Mutating a nanobody against a Bacillaceae group-specific protein

The target was a group-specific protein from Bacillaceae, possibly a single domain of it.

Target sequence: MRFDEQPVTVDENVNVFAAIPEDGTVIGTATQEELQMAQELECRHLAHMRLMDSNIQIQGASYKELLQEYLEFETKSAEFWKAIYKRLDVPWEWILRIDLAHGYIYVINPFDDEVID

Starting nanobody: QVQLVESGGGLVQAGGSLRLSCAASRRIDSFPAMAWFRQAPGKEREFVAKINLDDGSTTYGDSVKGRFTISRDKGKNTVYLQMDSLKPEDTAVYYCAAFEMLYYSSYTGAKIYWGQGTQVTVSS

Here is the predicted structure of the unmutated complex.
């Protein structure tokens, strides 16, 4: 799976979520605070990815600190998204994305025939 | 890899009860949610019930609301579906599902693990 792709597991026998909107359907708008948090989390995520791609040799103690920071990022991302799902009353099955430029929150439908890389 | 094993299906008369079990090979509190689905011959797979494993909140499909109860036992690593007041229309293969949600900065993702299914047959 490429880093810029959303992880989706698809079983041909299992399009059981017929209520998933068409790919790209906007279902809400991020609040100003949500958009700022998403942008902050994106910066942290990109920083971690750049460190993992670097040729810098990481010492054992520094590696543990880096791992702890990444786990904090994952925890904050989960808390952030869980709040959005609750605020918008969105089924937990839906895959969401925020347009960081405009704040639109929209659905990714992996079963939609018009979904192209 | 996660394995889900359903059990407790069988033949029952209308108005009767059954309890389905779903044992997971990984701790169930590592999933945000688990659910039951069912599929009757010639029909699409239908949502039956789900449980949020953080707070225990539950959601039901309209056709089973008030008759079925989803629950959990973290100690046995198992999710249950108590099915009461069974009708012939409840006849189906019942599937357990576990959902692994992935949360990133600007997007989310999902992975779904399915069990093999257990047959429930309700006779009149």
């Amino acid at each position: 799976m490429r880093f810029d792709e959303q992880p989706v597991t698809v079983d041909e026998n299992v399009n059981v979520f017929a209520a998933i909107p068409e790919d790209g359907t906007v279902i809400g708008t991020a609040t100003q605070e949500e958009l700022q948090m998403a942008q902050e989390l994106e910066c942290r995520h990109l920083a971690h990815m750049r460190l993992m791609d670097s040729n810098i040799q990481i010492q054992g103690a520094s590696y543990k600190e880096l791992l702890q920071e990444y786990l904090e990022f994952e925890t904050k991302s989960a808390e952030f998204w869980k709040a959005i799902y609750k605020r918008l009353d969105v089924p937990w099955e839906w895959i969401l994305r925020i347009d960081l430029a405009h704040g639109y929150i929209y659905v990714i439908n992996p079963f939609d025939d018009e979904v192209i890389d | 890899q996660v394995q889900l094993v359903e059990s407790g299906g069988g033949l029952v008369q209308a108005g009767g009860s059954l309890r389905l079990s779903c044992a997971a090979s990984r701790r169930i509190d590592s999933f945000p949610a688990m659910a039951w689905f069912r599929q009757a011959p010639g029909k699409e797979r239908e949502f039956v019930a789900k449980i949020n494993l953080d707070d225990g909140s539950t959601t039901y499909g309209d056709s089973v609301k008030g008759r079925f109860t989803i629950s959990r036992d973290k100690g046995k690593n198992t999710v249950y579906l108590q099915m009461d007041s069974l009708k012939p229309e409840d006849t189906a293969v019942y599937y357990c599902a576990a959902f692994e949600m992935l949360y990133y900065s600007s997007y989310t993702g999902a992975k779904i693990y399915w069990g093999q299914g257990t047959q429930v047959t309700v006779s009149s």

The site combined target helices bearing Leu41, Glu42, Trp81 and Tyr85, a strand from Leu96 to Ile98, and loops bearing Phe17 and Trp92. The nanobody engaged it mainly through CDR3. Numbering is sequential along each chain, not by an antibody scheme.

All structures and outcomes here were computed, not measured. Each mutant was compared with the parent, the best design up to that point, and mutations always refer to the binder.

Tyr103Ser with Ser105Val, both in CDR3, made the binder less sticky in the prediction. Tyr103 had lain against target Ser77, Ala78, Trp81 and Lys82, while Ser105 hydrogen-bonded to target Glu42. The mutant could not be placed reliably, but losing the ring and the hydrogen bond were both plausible costs.

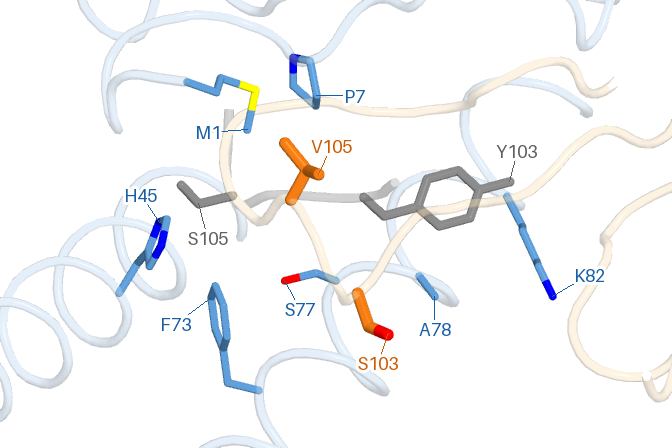
Tyr103Ser and Ser105Val overlaid on the parent's pose near target Phe73, Ser77 and Lys82, with old side chains gray, new ones orange and target residues blue. In every panel, a dashed line is a polar contact in that particular model; the discussion ignores those that don't recur across predictions.

The outcome of Ser105Ala with Gly109Tyr was no real change in predicted binding. As the pose shifted, Ala105 stayed against target Leu41 and Glu42, trading the hydroxyl's hydrogen bond for a backbone one to target Trp81. Tyr109, like the glycine, only grazed target Ile95.

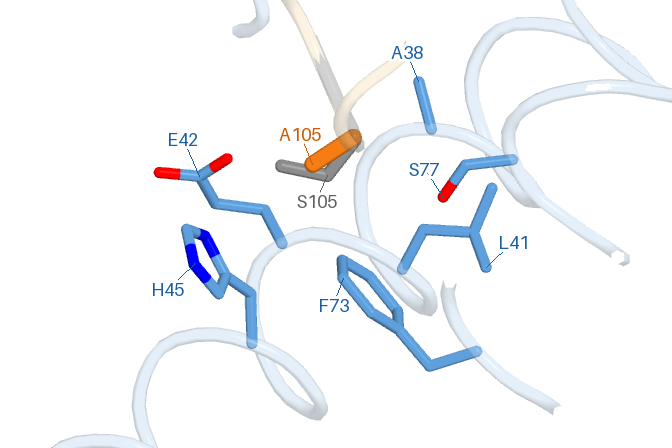
Ser105Ala near target Leu41, Glu42 and His45.

Next came Tyr104Phe with Ala110Leu, and predicted affinity improved. Phe104 kept its backbone hydrogen bond to target Trp81 but left His45. Where Ala110 had met only target Ile95, leucine also reached Phe17 and Trp92, suggesting better coverage of this hydrophobic patch. This mutant became the parent.

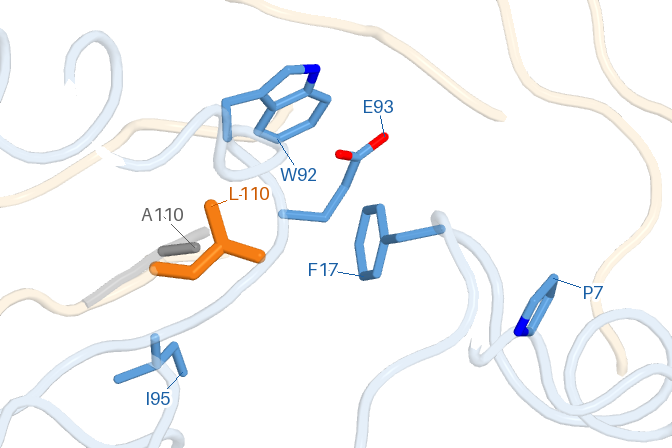
Ala110Leu near target Phe17, Trp92 and Ile95.

Phe99Asn with Ser105Ala rendered the binder less sticky in the model. Asn99 still met target Phe17 and Trp92, but its polar amide probably suited those rings poorly. The pose moved, Ala105 lacked the serine's hydrogen bonds to target Glu42, His45 and Trp81, and binder Leu110 lost target Phe17.

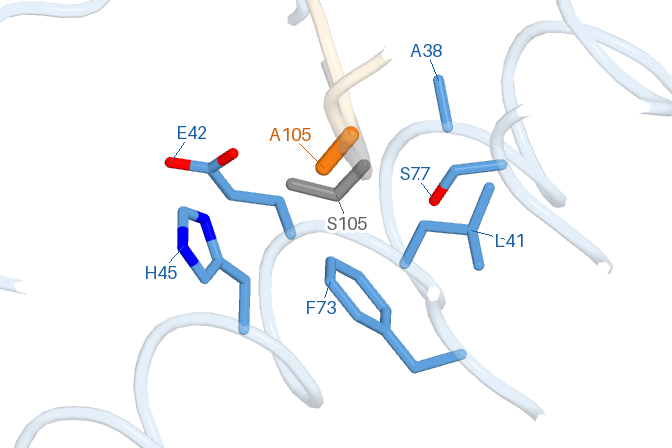
Ser105Ala near target Glu42, His45 and Phe73.

Combining Ala33Val in CDR1 with Phe99Tyr and Tyr103Leu brought a predicted loss of binding. Val33 remained against target Trp92, and Tyr99 against Phe17 and Trp92. Leu103 no longer reached target Ser77, but such modest contact changes did not clearly explain the result.

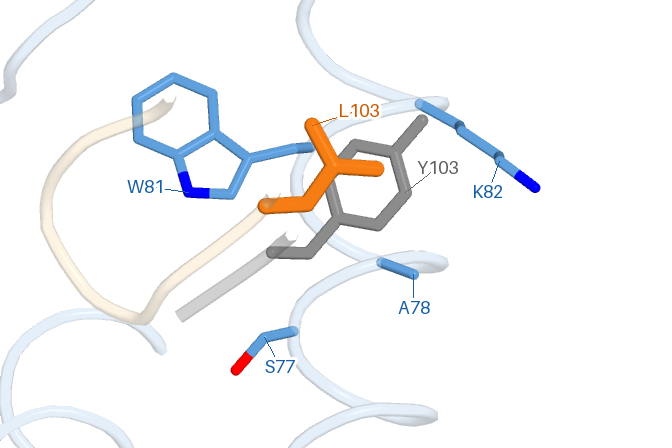
Tyr103Leu near target Ser77, Ala78, Trp81 and Lys82.

With Ser105Asp and Tyr107Phe, predicted affinity was maintained. Asp105 still hydrogen-bonded to target His45 but put a negative charge beside Glu42. Phe107 kept target Arg97 and added Phe3, which may have offset the repulsion. The parent was retained.

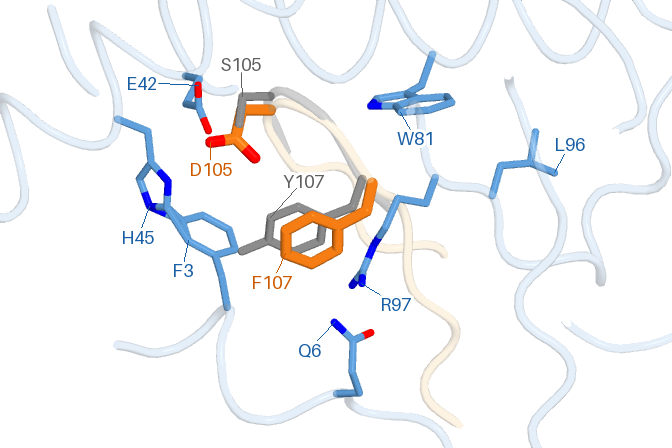
Ser105Asp and Tyr107Phe near target Phe3, Glu42, His45 and Arg97.

Tyr103Ile, Ser105Leu and Gly109Ser together made the modelled binder far less sticky. No dependable pose emerged. Branched aliphatic side chains replaced both the ring against target Trp81 and the hydroxyl bonded to Glu42 and His45, though no single mutation could be blamed.

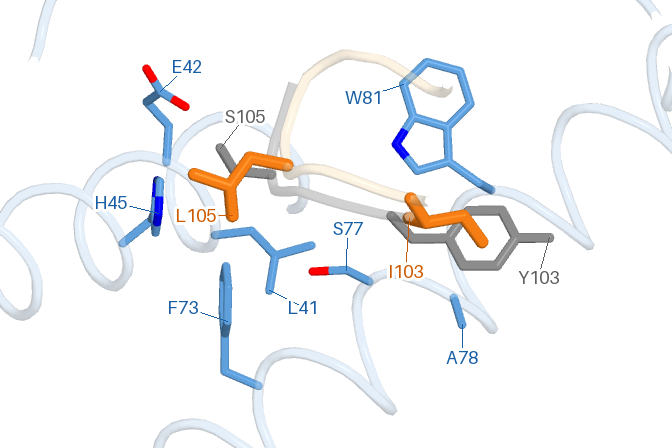
Tyr103Ile and Ser105Leu near target Glu42, His45 and Trp81.

The outcome of Pro32Glu with Thr108Asp was a large loss of predicted binding, and the pose became uncertain. Pro32 had rested on target Trp92. Thr108 had nestled against target Trp81 and Tyr85, hydrogen-bonding to Tyr85 and the Leu96 backbone. Burying carboxylates among these aromatic rings would probably be costly.

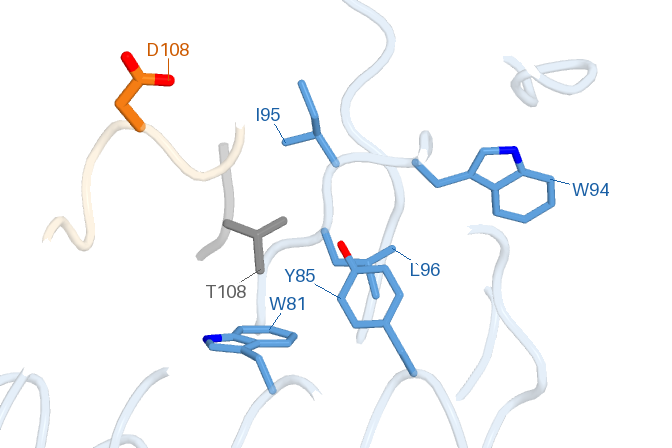
Thr108Asp overlaid on the parent's pose near target Trp81, Tyr85 and Leu96.

Pro32Val with Tyr103Asn followed, and computed affinity held steady. Val32 preserved the nonpolar contact with target Trp92. Asn103 kept target Ser77, Ala78 and Trp81 but lost Lys82, while binder Phe37, Phe99 and Ile112 gained contacts around the target's Phe17 loop. A ring at 103 thus appeared dispensable in this combination.

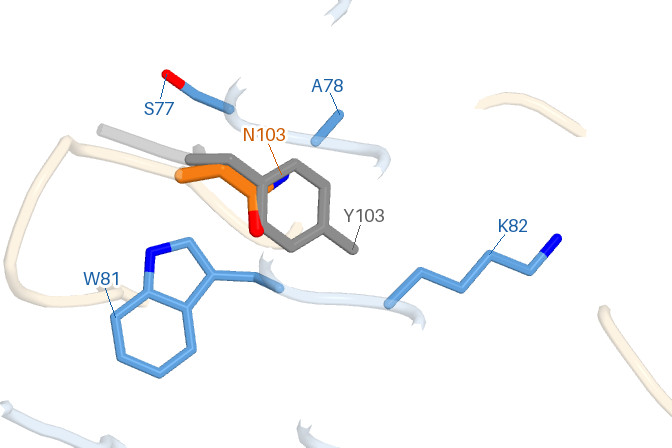
Tyr103Asn near target Ser77, Ala78, Trp81 and Lys82.

Phe99Trp, Tyr107Ile and Thr108Val left the binder far less sticky in the prediction, without a trustworthy pose. Valine has threonine's shape but no hydroxyl to offer target Tyr85. The larger ring at 99, by target Phe17 and Trp92, or the loss of the ring against Arg97 could also have contributed.

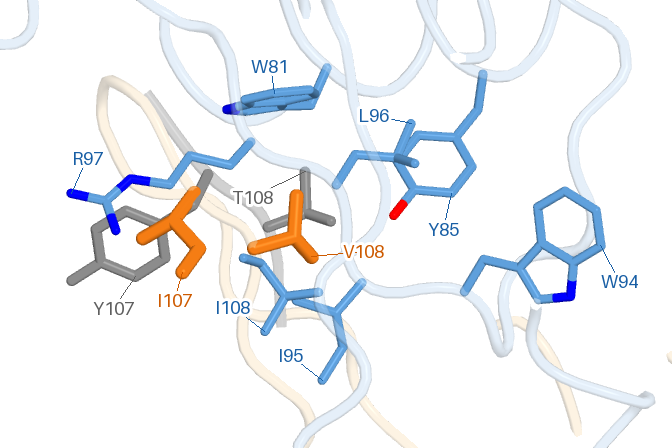
Tyr107Ile and Thr108Val near target Tyr85, Leu96 and Arg97.

The result of Pro32Phe, Met101Val and Ser105Trp was weaker predicted binding. Phe32 stayed on target Trp92, but the shorter Val101 nearly lost the contact methionine had made there. Trp105 lay against target Leu41, Glu42, His45 and Phe73 without the serine's hydrogen bonds, so broader contact did not secure a gain.

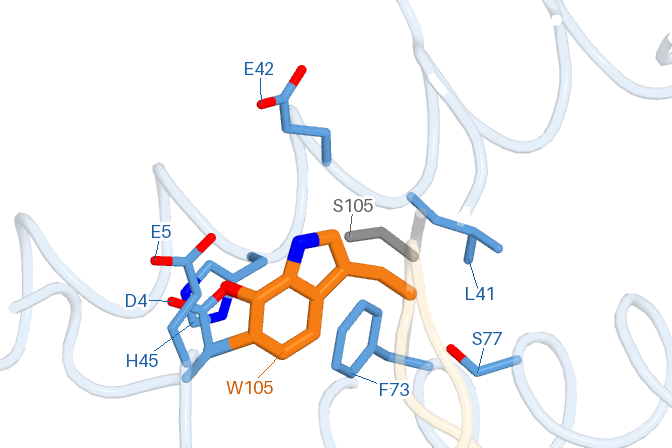
Ser105Trp near target Leu41, Glu42, His45 and Phe73.

After Ser106Lys and Tyr107His, predicted affinity worsened sharply and the pose was unresolved. Ser106 had hydrogen-bonded to target Glu42 and paired backbone to backbone with Ile98, while Tyr107 lay on target Arg97. A long lysine may not have fitted along this strand, although histidine's effect was not separated.

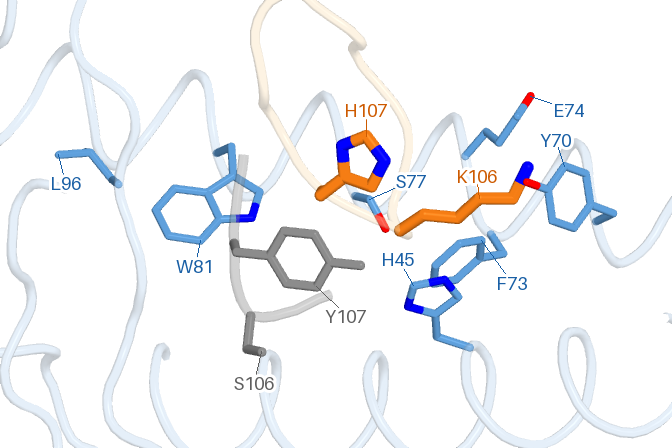
Ser106Lys and Tyr107His overlaid on the parent's pose near target Phe73, Trp81 and Leu96.

Lys50Thr in CDR2, with Ser105Asp and Thr108Ile, made the modelled binder much less sticky, with no reliable placement. The mutations removed Lys50's salt bridge to target Glu93 and Thr108's hydroxyl beside target Tyr85. Since Asp105 had been tolerated earlier, these losses were the likelier causes.

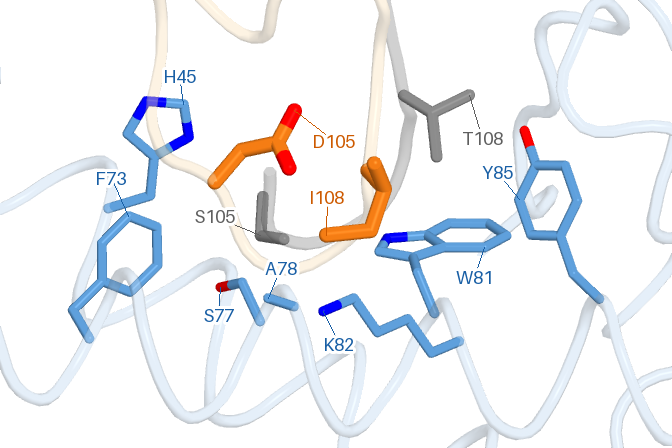
Ser105Asp and Thr108Ile overlaid on the parent's pose near target His45, Trp81 and Tyr85.

The outcome of Phe99Gly with Phe104Pro was a loss of predicted binding. Glycine gave up the contacts with target Phe17 and Trp92, and proline, which has no amide hydrogen, lost the backbone bond to Trp81. In the altered pose, binder Ser105 no longer rested on target Leu41 and Glu42.

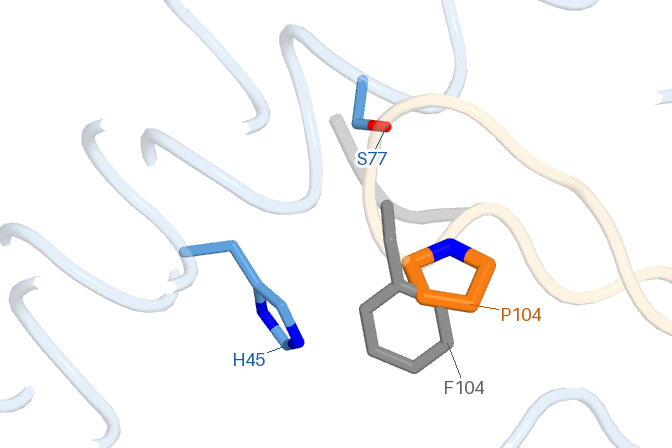
Phe104Pro near target His45 and Ser77.

Then came Phe99Pro with Phe104Tyr, and predicted affinity rose. The restored Tyr104 kept the backbone bond to target Trp81. Pro99 held target Trp92 but released Phe17, as did binder Leu110, while binder Ala35, Phe37 and Lys50 gained contacts with Phe17. A compact, rigid proline may have let that target loop settle closer. This mutant became the parent.

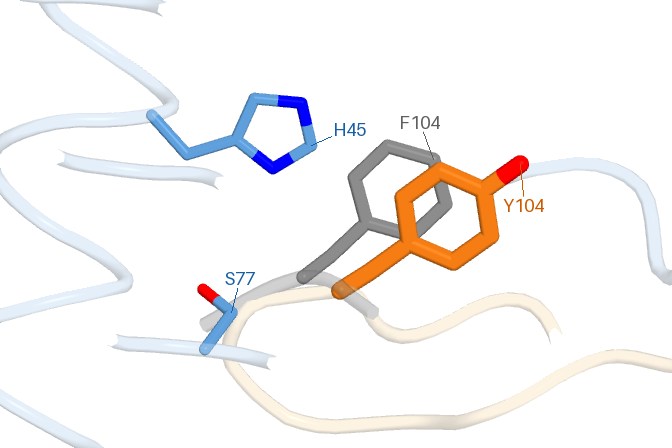
Phe104Tyr near target His45 and Ser77.

Asn52Glu in CDR2, with Ser105Ala and Gly109Arg, rendered the binder stickier in the prediction. Where asparagine had only brushed target Trp92, Glu52 hydrogen-bonded to it, despite the nearby negative charge of target Glu93. Ala105 kept target Leu41, Glu42 and Phe73, exchanging side-chain hydrogen bonds for a backbone one to Trp81. Arg109 hardly met target Ile95. Glu52's bond was a plausible but unisolated contributor, and all three mutations were carried forward.

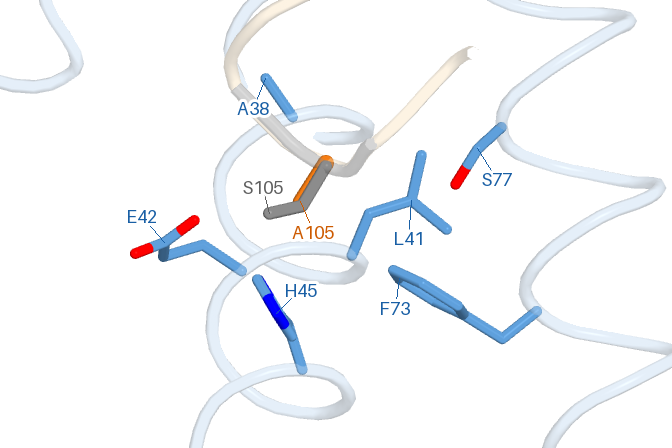
Ser105Ala near target Leu41, Glu42 and Phe73.

Ala33Leu with Ile112Tyr produced a large loss of predicted binding. Leu33 reached target Phe17 as well as Trp92, while Tyr112 moved from Phe17 to Val14. The pose changed, breaking binder Lys50's salt bridge to target Glu93 and binder Glu52's bond to Trp92. The added bulk may have displaced both.

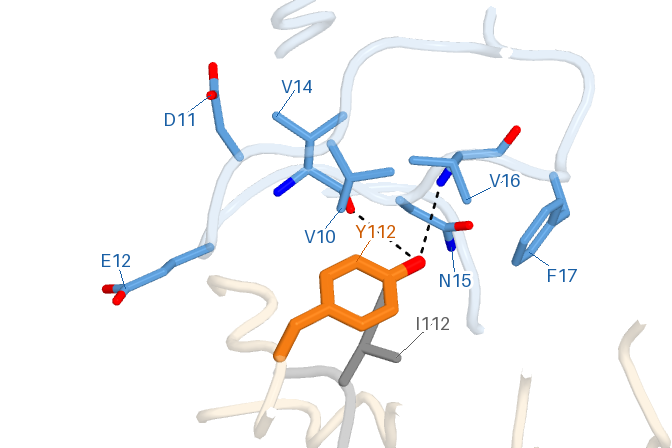
Ile112Tyr near target Val14, Val16 and Phe17.

The best design overall carried Asn52Glu, Phe99Pro, Ser105Ala, Gly109Arg and Ala110Leu. It was predicted to bind far better than the starting nanobody, with moderate confidence in its modelled interface.

Final sequence: QVQLVESGGGLVQAGGSLRLSCAASRRIDSFPAMAWFRQAPGKEREFVAKIELDDGSTTYGDSVKGRFTISRDKGKNTVYLQMDSLKPEDTAVYYCAAPEMLYYASYTRLKIYWGQGTQVTVSS

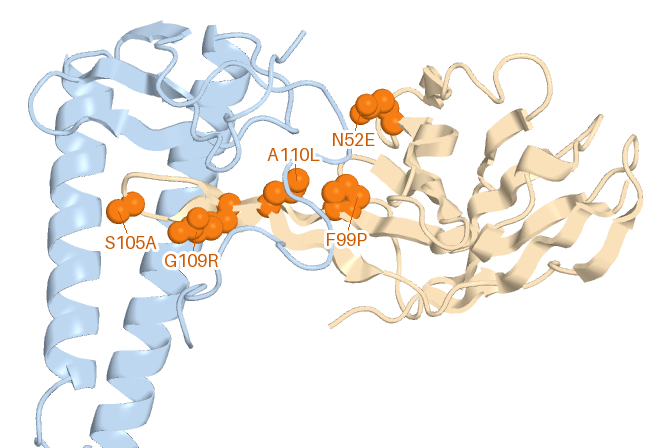
The final complex, with the target pale blue, the binder pale orange and side chains that differ from the start as orange spheres.

The predictions favored a CDR3 paired along the target's Leu96 to Ile98 strand, with serine at binder position 106, tyrosine or phenylalanine at 107, and threonine at 108 bonded to target Tyr85. Every mutant altering 106 or 108 fared far worse, though always alongside other mutations. Against the target helices, the models favored tyrosine at binder 103, though asparagine was tolerated, a backbone bond from 104 to target Trp81, and a small residue at 105.

Around target Phe17, Trp92 and Ile95, they favored closely fitting nonpolar side chains: binder Ala33, Pro99, Met101, Leu110 and Ile112. Binder Lys50 and Glu52 supplied polar partners for target Glu93 and Trp92. Combinations to avoid, by these predictions, were those that added bulk at 33 and 112, put large hydrophobic residues at 105, placed acids at 32 and 108, or otherwise removed Thr108's hydroxyl.